# Tuning a nanobody against an EthD domain-containing protein

The starting design was a 114-residue nanobody that sat across a helix and a neighbouring strand of its target, an EthD domain-containing protein. All structures and binding effects described here were predicted by computation, not measured in a laboratory.

Target sequence: MLGFAHGQMVTGRHSSRQDMSMIRYINCIRKRADISIEEFREYWCGAEYRELLDRVAGYYQATRYSRNLTLRVEMGDRLISDRGMDEPYDGTLEFYWESARQLATLYDSEEAKALAEQLNKYQGEFIDIARSTAFFTENEAE

Starting nanobody: QVQLVESGGGLVQVGGSLRLSCVVSGSISFSGVIGWYRQAPGKRREMVADITSSGSALYAGSVKGRFTISRDNAKKTSYLQMNNVKPEDTGVYYCRLFNGQAYWGQGTQVTVSS

Co-folded model of the target and the binder:
Amino acid sequence: MLGFAHGQMVTGRHSSRQDMSMIRYINCIRKRADISIEEFREYWCGAEYRELLDRVAGYYQATRYSRNLTLRVEMGDRLISDRGMDEPYDGTLEFYWESARQLATLYDSEEAKALAEQLNKYQGEFIDIARSTAFFTENEAE
Amino acid sequence: QVQLVESGGGLVQVGGSLRLSCVVSGSISFSGVIGWYRQAPGKRREMVADITSSGSALYAGSVKGRFTISRDNAKKTSYLQMNNVKPEDTGVYYCRLFNGQAYWGQGTQVTVSS
């Protein structure tokens, strides 16, 4: 399910060409427990998922997206445990925009509903939707 | 470097037809989504249509049934066939390739006259 929070458009300060993306959608995901990490990676890295994400990025006119997998190494696990942190997510899906001006209008369209349904169905094959979360962020000025 | 060049824009009468082309060159894979967007003066740029490398097309409701998007992967080219054009179709039409990030053409003007 690709959802954007109901909200006011955020106006940031002007950025240089090197600071092209001011708005980010971050989907923190957890793998379904009933599949292996190898099966999960096949979905995550697969051409079908990329095709769907490319279409979503095109519809919302994102400048880019990225798919990131949590790196599971002993040092990382120990740091999390030593600090008493919650279980890490298995990865993130991130979309980037220079501004969010158009997003609310696009979100309510029939095209957006169809894309959200397709994405939710596909992600449900390998992502535990109920244990995943998403939110928007705005870059802080440097 | 990646270059997208649109062509085929111009003046067309209401109810007429026009075919836009977008050629992608450079050392980038043509395996992503290629699409067409338009912007009228004072309006937001909007998606018109896109097509995946496998040939699956998506259309904005305002053009469905009138416009047809296609792609020729061997020529790294996308086409937008615009039929039964309306005054609302006037604007600058941009080609966009998304292959990990967005690449845009410079745009081609389409003007629909009565």
């Amino acid at each position: 399910m690709l959802g954007f929070a109901h909200g006011q458009m955020v106006t940031g300060r002007h950025s240089s060409r090197q600071d092209m993306s001011m708005i980010r959608y971050i989907n923190c995901i957890r793998k379904r427990a009933d599949i292996s990490i190898e099966e999960f990676r096949e979905y995550w890295c697969g051409a079908e998922y990329r095709e769907l994400l490319d279409r979503v990025a095109g519809y919302y006119q994102a400048t880019r997206y990225s798919r990131n997998l949590t790196l599971r190494v002993e040092m990382g696990d120990r740091l999390i445990s030593d600090r008493g942190m919650d279980e890490p997510y298995d990865g993130t899906l991130e979309f980037y925009w220079e501004s969010a001006r158009q997003l609310a209008t696009l979100y309510d369209s029939e095209e957006a509903k169809a894309l959200a349904e397709q994405l939710n169905k596909y992600q449900g094959e390998f992502i535990d939707i109920a244990r995943s979360t998403a939110f928007f962020t705005e870059n802080e000025a440097e | 470097q990646v270059q997208l060049v649109e062509s085929g824009g111009g003046l067309v009468q209401v109810g007429g037809s026009l075919r836009l082309s977008c050629v992608v060159s450079g050392s980038i894979s043509f395996s992503g989504v290629i699409g067409w967007y338009r912007q009228a003066p004072g309006k937001r740029r909007e998606m018109v249509a896109d097509i995946t490398s496998s040939g699956s097309a998506l259309y904005a409701g305002s053009v469905k049934g009138r416009f047809t998007i296609s792609r020729d992967n061997a020529k790294k080219t996308s086409y937008l066939q615009m039929n039964n054009v309306k005054p609302e179709d006037t604007g600058v039409y941009y080609c966009r390739l998304f292959n990990g990030q967005a690449y845009w053409g410079q745009g081609t003007q389409v003007t629909v006259s009565s």

Residues are numbered sequentially along each chain, not by an antibody scheme. The nanobody's second binding loop, CDR2, met target Glu51 and Arg55 on the helix, while CDR3 reached from target Asp54 to the strand at Thr63 through Tyr65. Framework residues Tyr37, Arg45 and Met47 covered target Gly58, Tyr59 and Gln61. Each variant was built on the baseline, the best design at that point, and compared with it. All swaps were in the binder.

## 1. Ser56Asp and Leu58Phe

In CDR2, Ser56 hydrogen-bonded to target Arg55, and Leu58 rested against target Arg55 and Leu115. The variant was predicted to bind far more strongly and became the baseline, carrying both swaps forward.

Asp56 kept the backbone hydrogen bond and formed a salt bridge with target Arg55, while Phe58 extended its packing to target Glu111. A second carboxylate near the arginine, alongside binder Asp50, plausibly helped, although neither swap was tested alone.

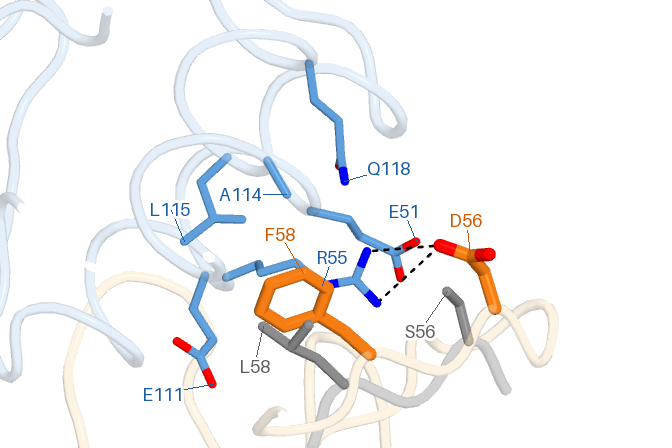
Ser56Asp and Leu58Phe near target Arg55, Glu111 and Leu115, with old side chains gray, new ones orange and target residues blue. Here and below, any dashes link polar atoms that lie close in one sampled model; only those that persist from model to model count as bonds in the text.

## 2. Phe98Tyr, Gly100Arg and Gln101Lys

In CDR3, Phe98 lay against target Asp54, Ala57 and Tyr65. Gly100 grazed target Asp54, Arg64 and Tyr65, and Gln101 grazed target Thr63. With these swaps, predicted binding went down sharply.

No reliable bound arrangement emerged. Two added positive charges near an arginine-bearing strand may have been too many.

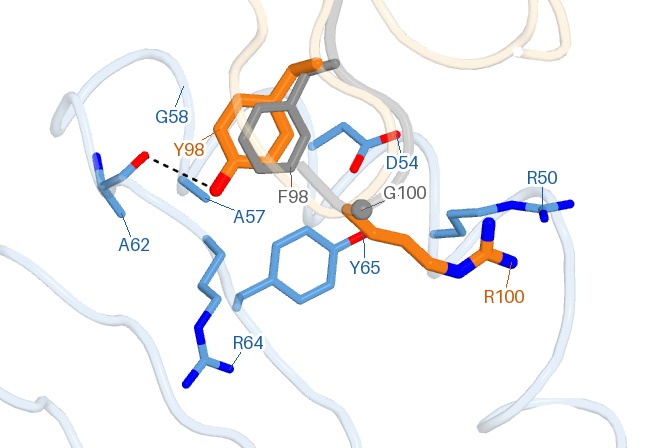
Phe98Tyr and Gly100Arg near target Asp54, Arg64 and Tyr65.

## 3. Ser53Pro, Asp56Tyr and Arg96Gln

Ser53 in CDR2 hydrogen-bonded to target Glu51, Asp56 paired with target Arg55, and Arg96 in CDR3 touched target Gly58. With these swaps, the binder was expected to bind much less tightly.

Pro53 touched the glutamate without hydrogen bonding, Tyr56 kept only the backbone bond, and Gln96 hardly reached the glycine. The lost polar contacts in CDR2 were a likely cost.

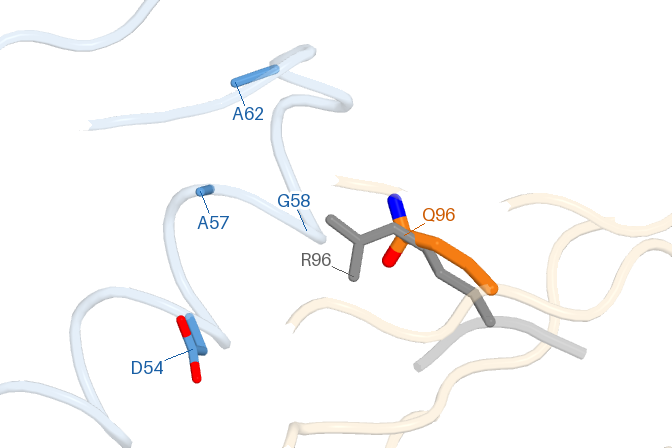
Arg96Gln near target Gly58 and Ala62.

## 4. Asp56Ser, Phe58Leu and Gln101Lys

Asp56 and Phe58, which both engaged target Arg55, reverted to their starting identities, and Gln101, at the edge of target Thr63, became lysine. The prediction: a far worse binder.

The complex could not be modelled with confidence. Undoing the earlier gain probably hurt, and the lysine may have added to the loss.

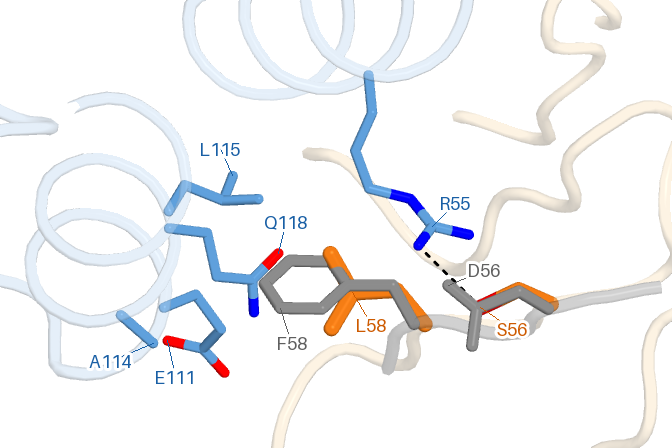
Asp56Ser and Phe58Leu near target Arg55, Glu111 and Leu115.

## 5. Ala57Asn and Phe58His

In CDR2, binder Ala57 brushed target Arg55, while Phe58 lay against target Arg55, Glu111 and Leu115. The variant was predicted to bind far less strongly.

Its placement was uncertain. The more polar histidine may have been poorly suited to a patch that accepted leucine and phenylalanine.

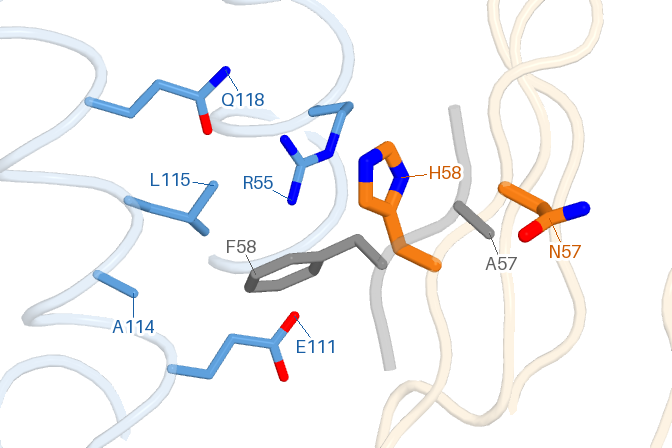
Ala57Asn and Phe58His near target Arg55 and Leu115.

## 6. Ser53Arg and Asn99Gln

Ser53 hydrogen-bonded to target Glu51, and Asn99 in CDR3 lightly touched target Arg50 and Asp54. With this pair, computed binding fell steeply.

Neither new residue held a steady target contact. Arginine could in principle pair with the glutamate, but it was perhaps too long to replace serine at close range.

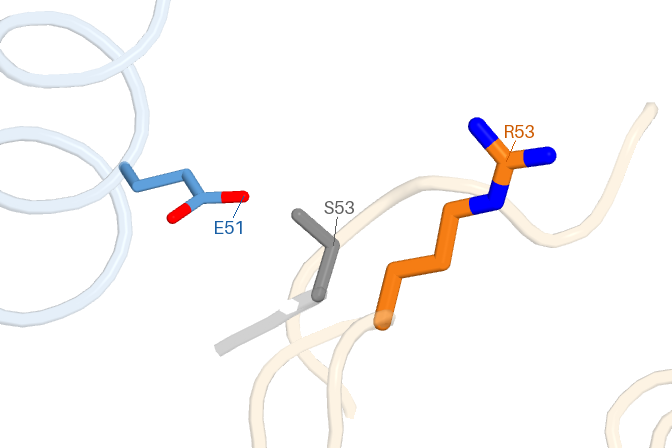
Ser53Arg beside target Glu51.

## 7. Asn99Tyr and Ala102Asp

These CDR3 positions made only glancing contacts, Asn99 with target Arg50 and Asp54, and Ala102 with target Thr63. With the swaps, the nanobody was expected to bind much less tightly.

There was no dependable model of the complex, and the faint original contacts did not explain the loss.

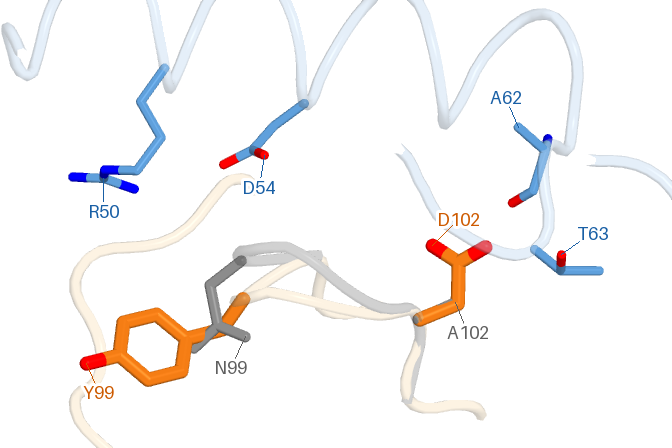
Asn99Tyr and Ala102Asp, laid onto the baseline's pose, near target Arg50, Asp54 and Thr63.

## 8. Asp56Ser, Phe98Leu and Gly100Val

Asp56 formed a salt bridge with target Arg55, Phe98 lay across target Asp54, Ala57 and Tyr65, and Gly100 skimmed the adjoining surface. The computed result: a much worse binder.

No clear binding position emerged. Removing a charge partner, an aromatic ring and a flexible glycine together left several possible causes.

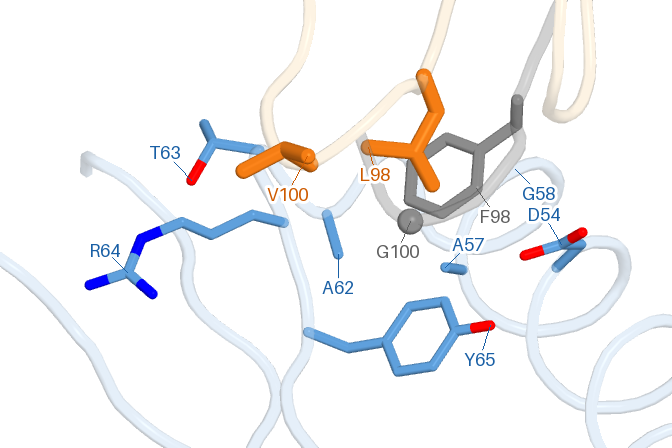
Phe98Leu and Gly100Val near target Asp54, Ala57 and Tyr65.

## 9. Phe98Tyr, Gly100Glu and Ala102Ser

Phe98 sat between the target's helix and strand, while Gly100 and Ala102 made slight contacts along that strand. The variant was predicted to bind far less strongly.

Yet Tyr98 hydrogen-bonded to the backbone of target Arg64 and Tyr65, and Glu100 gained a backbone bond to target Tyr65 and a salt bridge with target Arg67. Ser102 remained peripheral. Elsewhere, binder Arg44 approached the like-charged target Arg101, and binder Tyr37 lost its packing against target Gly58. Those changes may have outweighed the attractive local contacts.

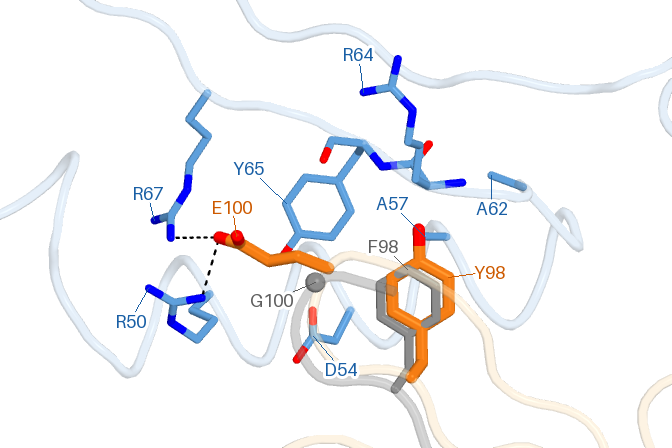
Phe98Tyr and Gly100Glu near target Arg64, Tyr65 and Arg67.

## 10. Val33Arg and Ser53Thr

Val33 in CDR1 rested on target Glu51 and Asp54, and Ser53 hydrogen-bonded to the same glutamate. With these swaps, modelled binding dropped a long way.

The nanobody shifted, Thr53 made no lasting contact, and binder Met47 left target Tyr59. Arg33 touched target Asp54 but also crowded target Arg55, suggesting that charge repulsion contributed.

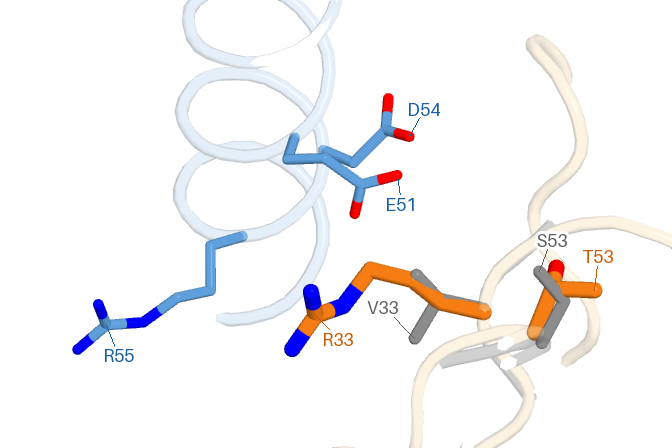
Val33Arg and Ser53Thr near target Glu51, Asp54 and Arg55, with the old binder laid onto the new pose.

## 11. Asp50Asn and Ile51Met

In CDR2, Asp50 formed a salt bridge with target Arg55, which Ile51 only grazed. With this pair, the binder was expected to bind far less tightly.

It could not be placed reliably. Asparagine has roughly aspartate's shape without its charge, making the salt bridge a likely loss, though methionine could also have mattered.

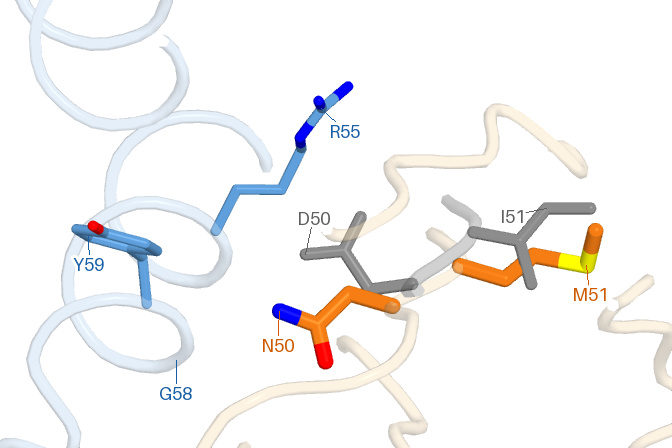
Asp50Asn and Ile51Met near target Arg55, Gly58 and Tyr59.

## 12. Asp56Glu, Phe98Tyr and Gly100Phe

Asp56 paired with target Arg55, while Phe98 and, more faintly, Gly100 touched target Asp54 and Tyr65. The prediction: a much worse binder.

The bound geometry remained unresolved. Glutamate preserved the charge, but its extra length or the added bulk in CDR3 may have spoiled the fit.

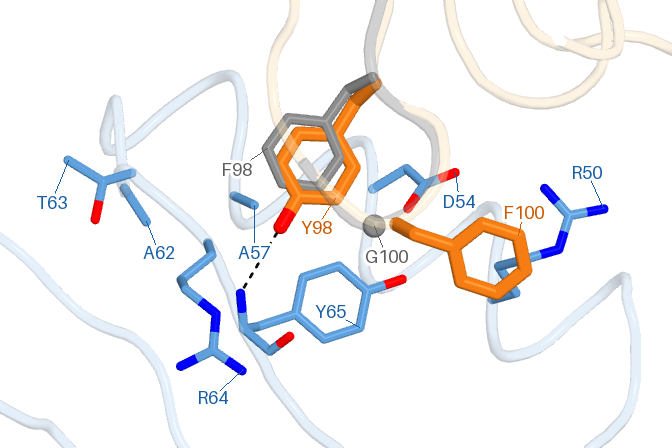
Phe98Tyr and Gly100Phe near target Asp54, Arg64 and Tyr65.

## 13. Ile51Trp and Asp56Val

Ile51 scarcely reached target Arg55, whereas Asp56 held it through both backbone and side chain. The variant was predicted to bind much less strongly.

No convincing complex emerged. Valine could not supply a salt bridge, and the large tryptophan may have distorted CDR2.

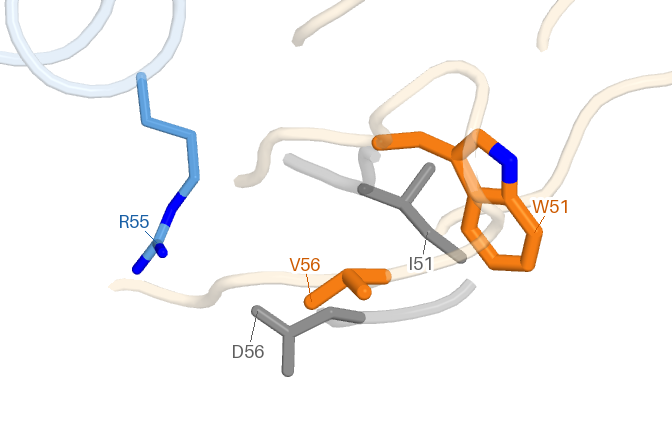
Ile51Trp and Asp56Val beside target Arg55.

## 14. Arg96Gln, Phe98Tyr and Gly100Arg

Arg96 leaned on target Gly58, Phe98 covered target Asp54, Ala57 and Tyr65, and Gly100 sat loosely alongside. With these swaps, predicted binding went up sharply, and all three passed into the new baseline.

Gln96 hydrogen-bonded to the backbone of target Gly58, and Tyr98 to that of target Ala62 and Arg64. Arg100 lay against target Tyr65 and used its own backbone to bond with that residue and target Asp54, despite sitting near the like charges of target Arg50 and Arg67. Binder Tyr37 also gained a bond to the backbone of target Tyr59.

Each swap had already appeared in a losing variant, so context evidently mattered. Removing Arg96 may have made room for the tyrosine or offset the new arginine's charge.

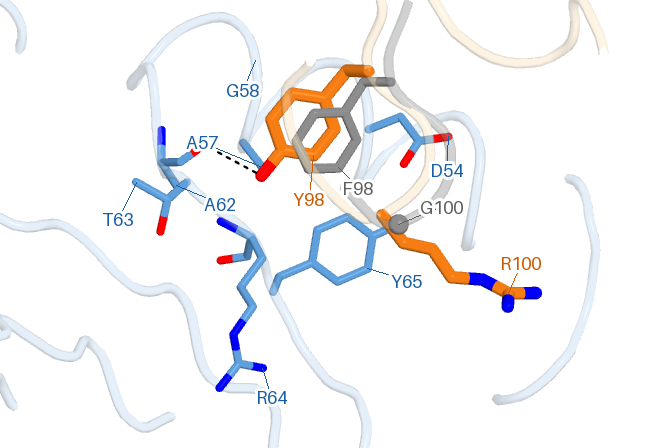
Phe98Tyr and Gly100Arg near target Asp54, Ala62, Arg64 and Tyr65.

## 15. Ser54Ala and Phe58Glu

In CDR2, Ser54 brushed target Glu51, and Phe58 rested on target Arg55. The computed verdict: a far worse binder.

Its position on the target was uncertain. As with histidine earlier, the result suggested that position 58 needed a nonpolar surface, even beside an arginine.

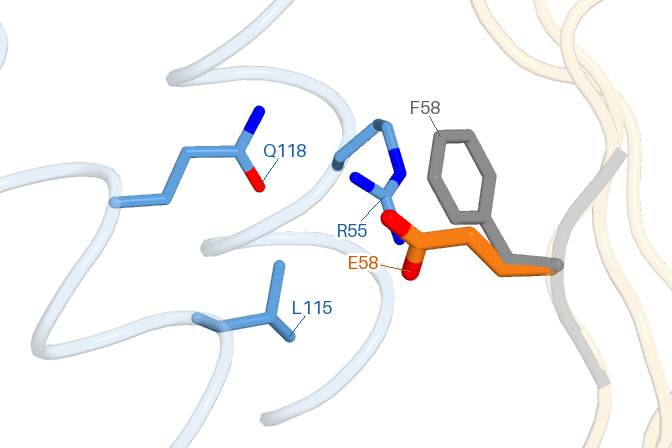
Phe58Glu, laid onto the baseline's pose, near target Arg55, Leu115 and Gln118.

## 16. Phe58Leu and Tyr98Phe

Phe58 touched target Arg55, and Tyr98 hydrogen-bonded to the backbone of target Ala62 and Arg64. With both reverted, the binder was expected to bind about as tightly, and the baseline stayed unchanged.

Leu58 met target Arg55 and Leu115, while Phe98 kept broad packing without the hydrogen bonds. Unless opposing effects cancelled, neither the ring at 58 nor the hydroxyl at 98 was essential. That pointed indirectly to Asp56, and to Gln96 or Arg100, as sources of the earlier gains.

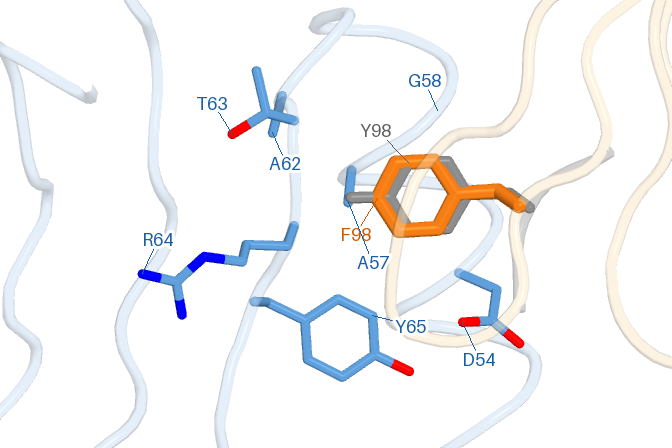
Tyr98Phe near target Ala62, Arg64 and Tyr65.

## 17. Phe58Glu, Arg100Asp and Gln101Asp

Phe58 contacted target Arg55, Arg100 engaged target Asp54 and Tyr65, and Gln101 lay against target Arg64. The variant was predicted to bind far less strongly.

No trustworthy arrangement was found. Acids might seem suited to this arginine-rich surface, but any attraction apparently failed to make up for the side chains they replaced.

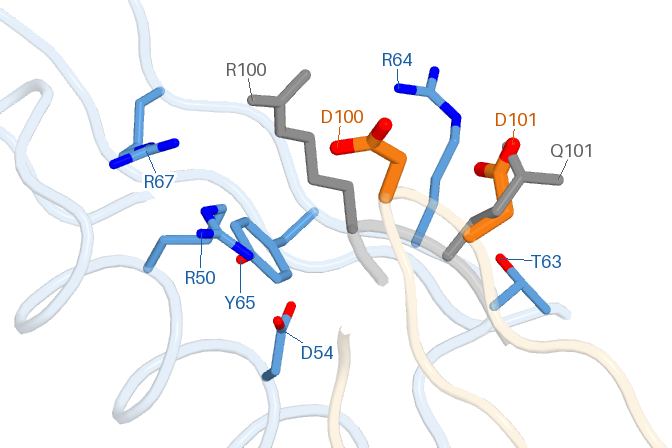
Arg100Asp and Gln101Asp, laid onto the baseline's pose, near target Asp54, Arg64 and Tyr65.

## 18. Ser53Tyr and Tyr98His

Ser53 now only grazed target Glu51, while Tyr98 spanned the target's helix and strand. With this pair, predicted binding went down steeply.

The model gave no firm placement. Tyrosine may have crowded position 53, and the smaller, polar histidine may have filled the site at 98 poorly.

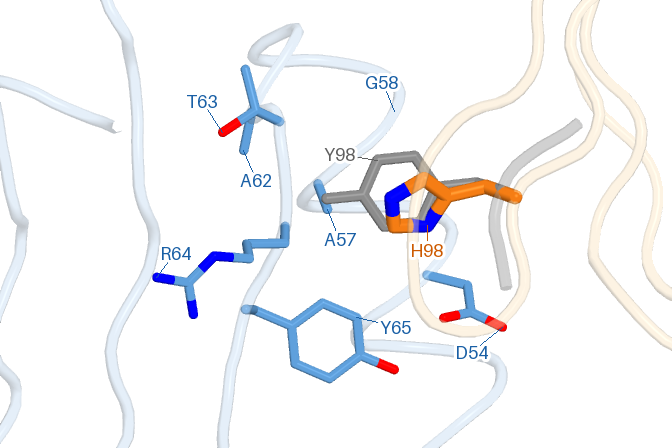
Tyr98His near target Asp54, Ala57 and Tyr65.

## What this target wanted from a binder

The best design was variant 14, which carried Ser56Asp, Leu58Phe, Arg96Gln, Phe98Tyr and Gly100Arg. It was predicted to bind far better than the start, with a confidently modelled interface.

Final nanobody: QVQLVESGGGLVQVGGSLRLSCVVSGSISFSGVIGWYRQAPGKRREMVADITSSGDAFYAGSVKGRFTISRDNAKKTSYLQMNNVKPEDTGVYYCQLYNRQAYWGQGTQVTVSS

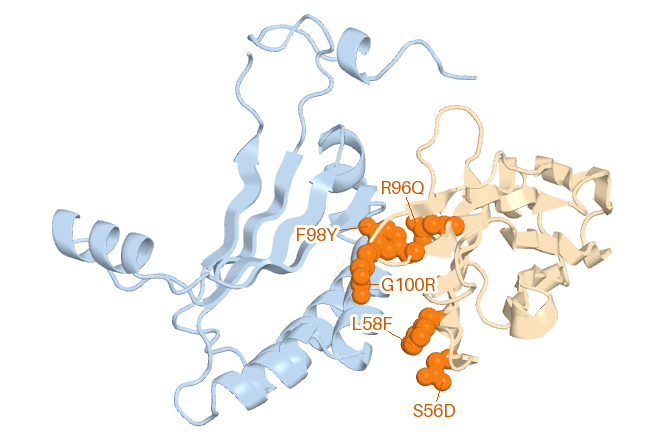
The final complex, with the target pale blue, the binder pale orange and side chains that differ from the start as orange spheres.

In CDR2, the predictions favored aspartates at 50 and 56 around target Arg55, with nonpolar phenylalanine or leucine at 58. In CDR3, they favored tyrosine or phenylalanine at 98, between helix and strand, combined with Gln96 and Arg100, which both hydrogen-bonded to the target's backbone. Binder Val33, Tyr37, Arg45, Met47 and Ala102 supplied supporting contacts.

The predictions disfavored variants that replaced either aspartate, put a polar residue at 58, shrank the side chain at 98, changed Ser53 or brought a positive charge close to target Arg55. Because swaps always came in groups, these preferences remained inferences about combinations, and new contacts alone did not ensure better predicted binding.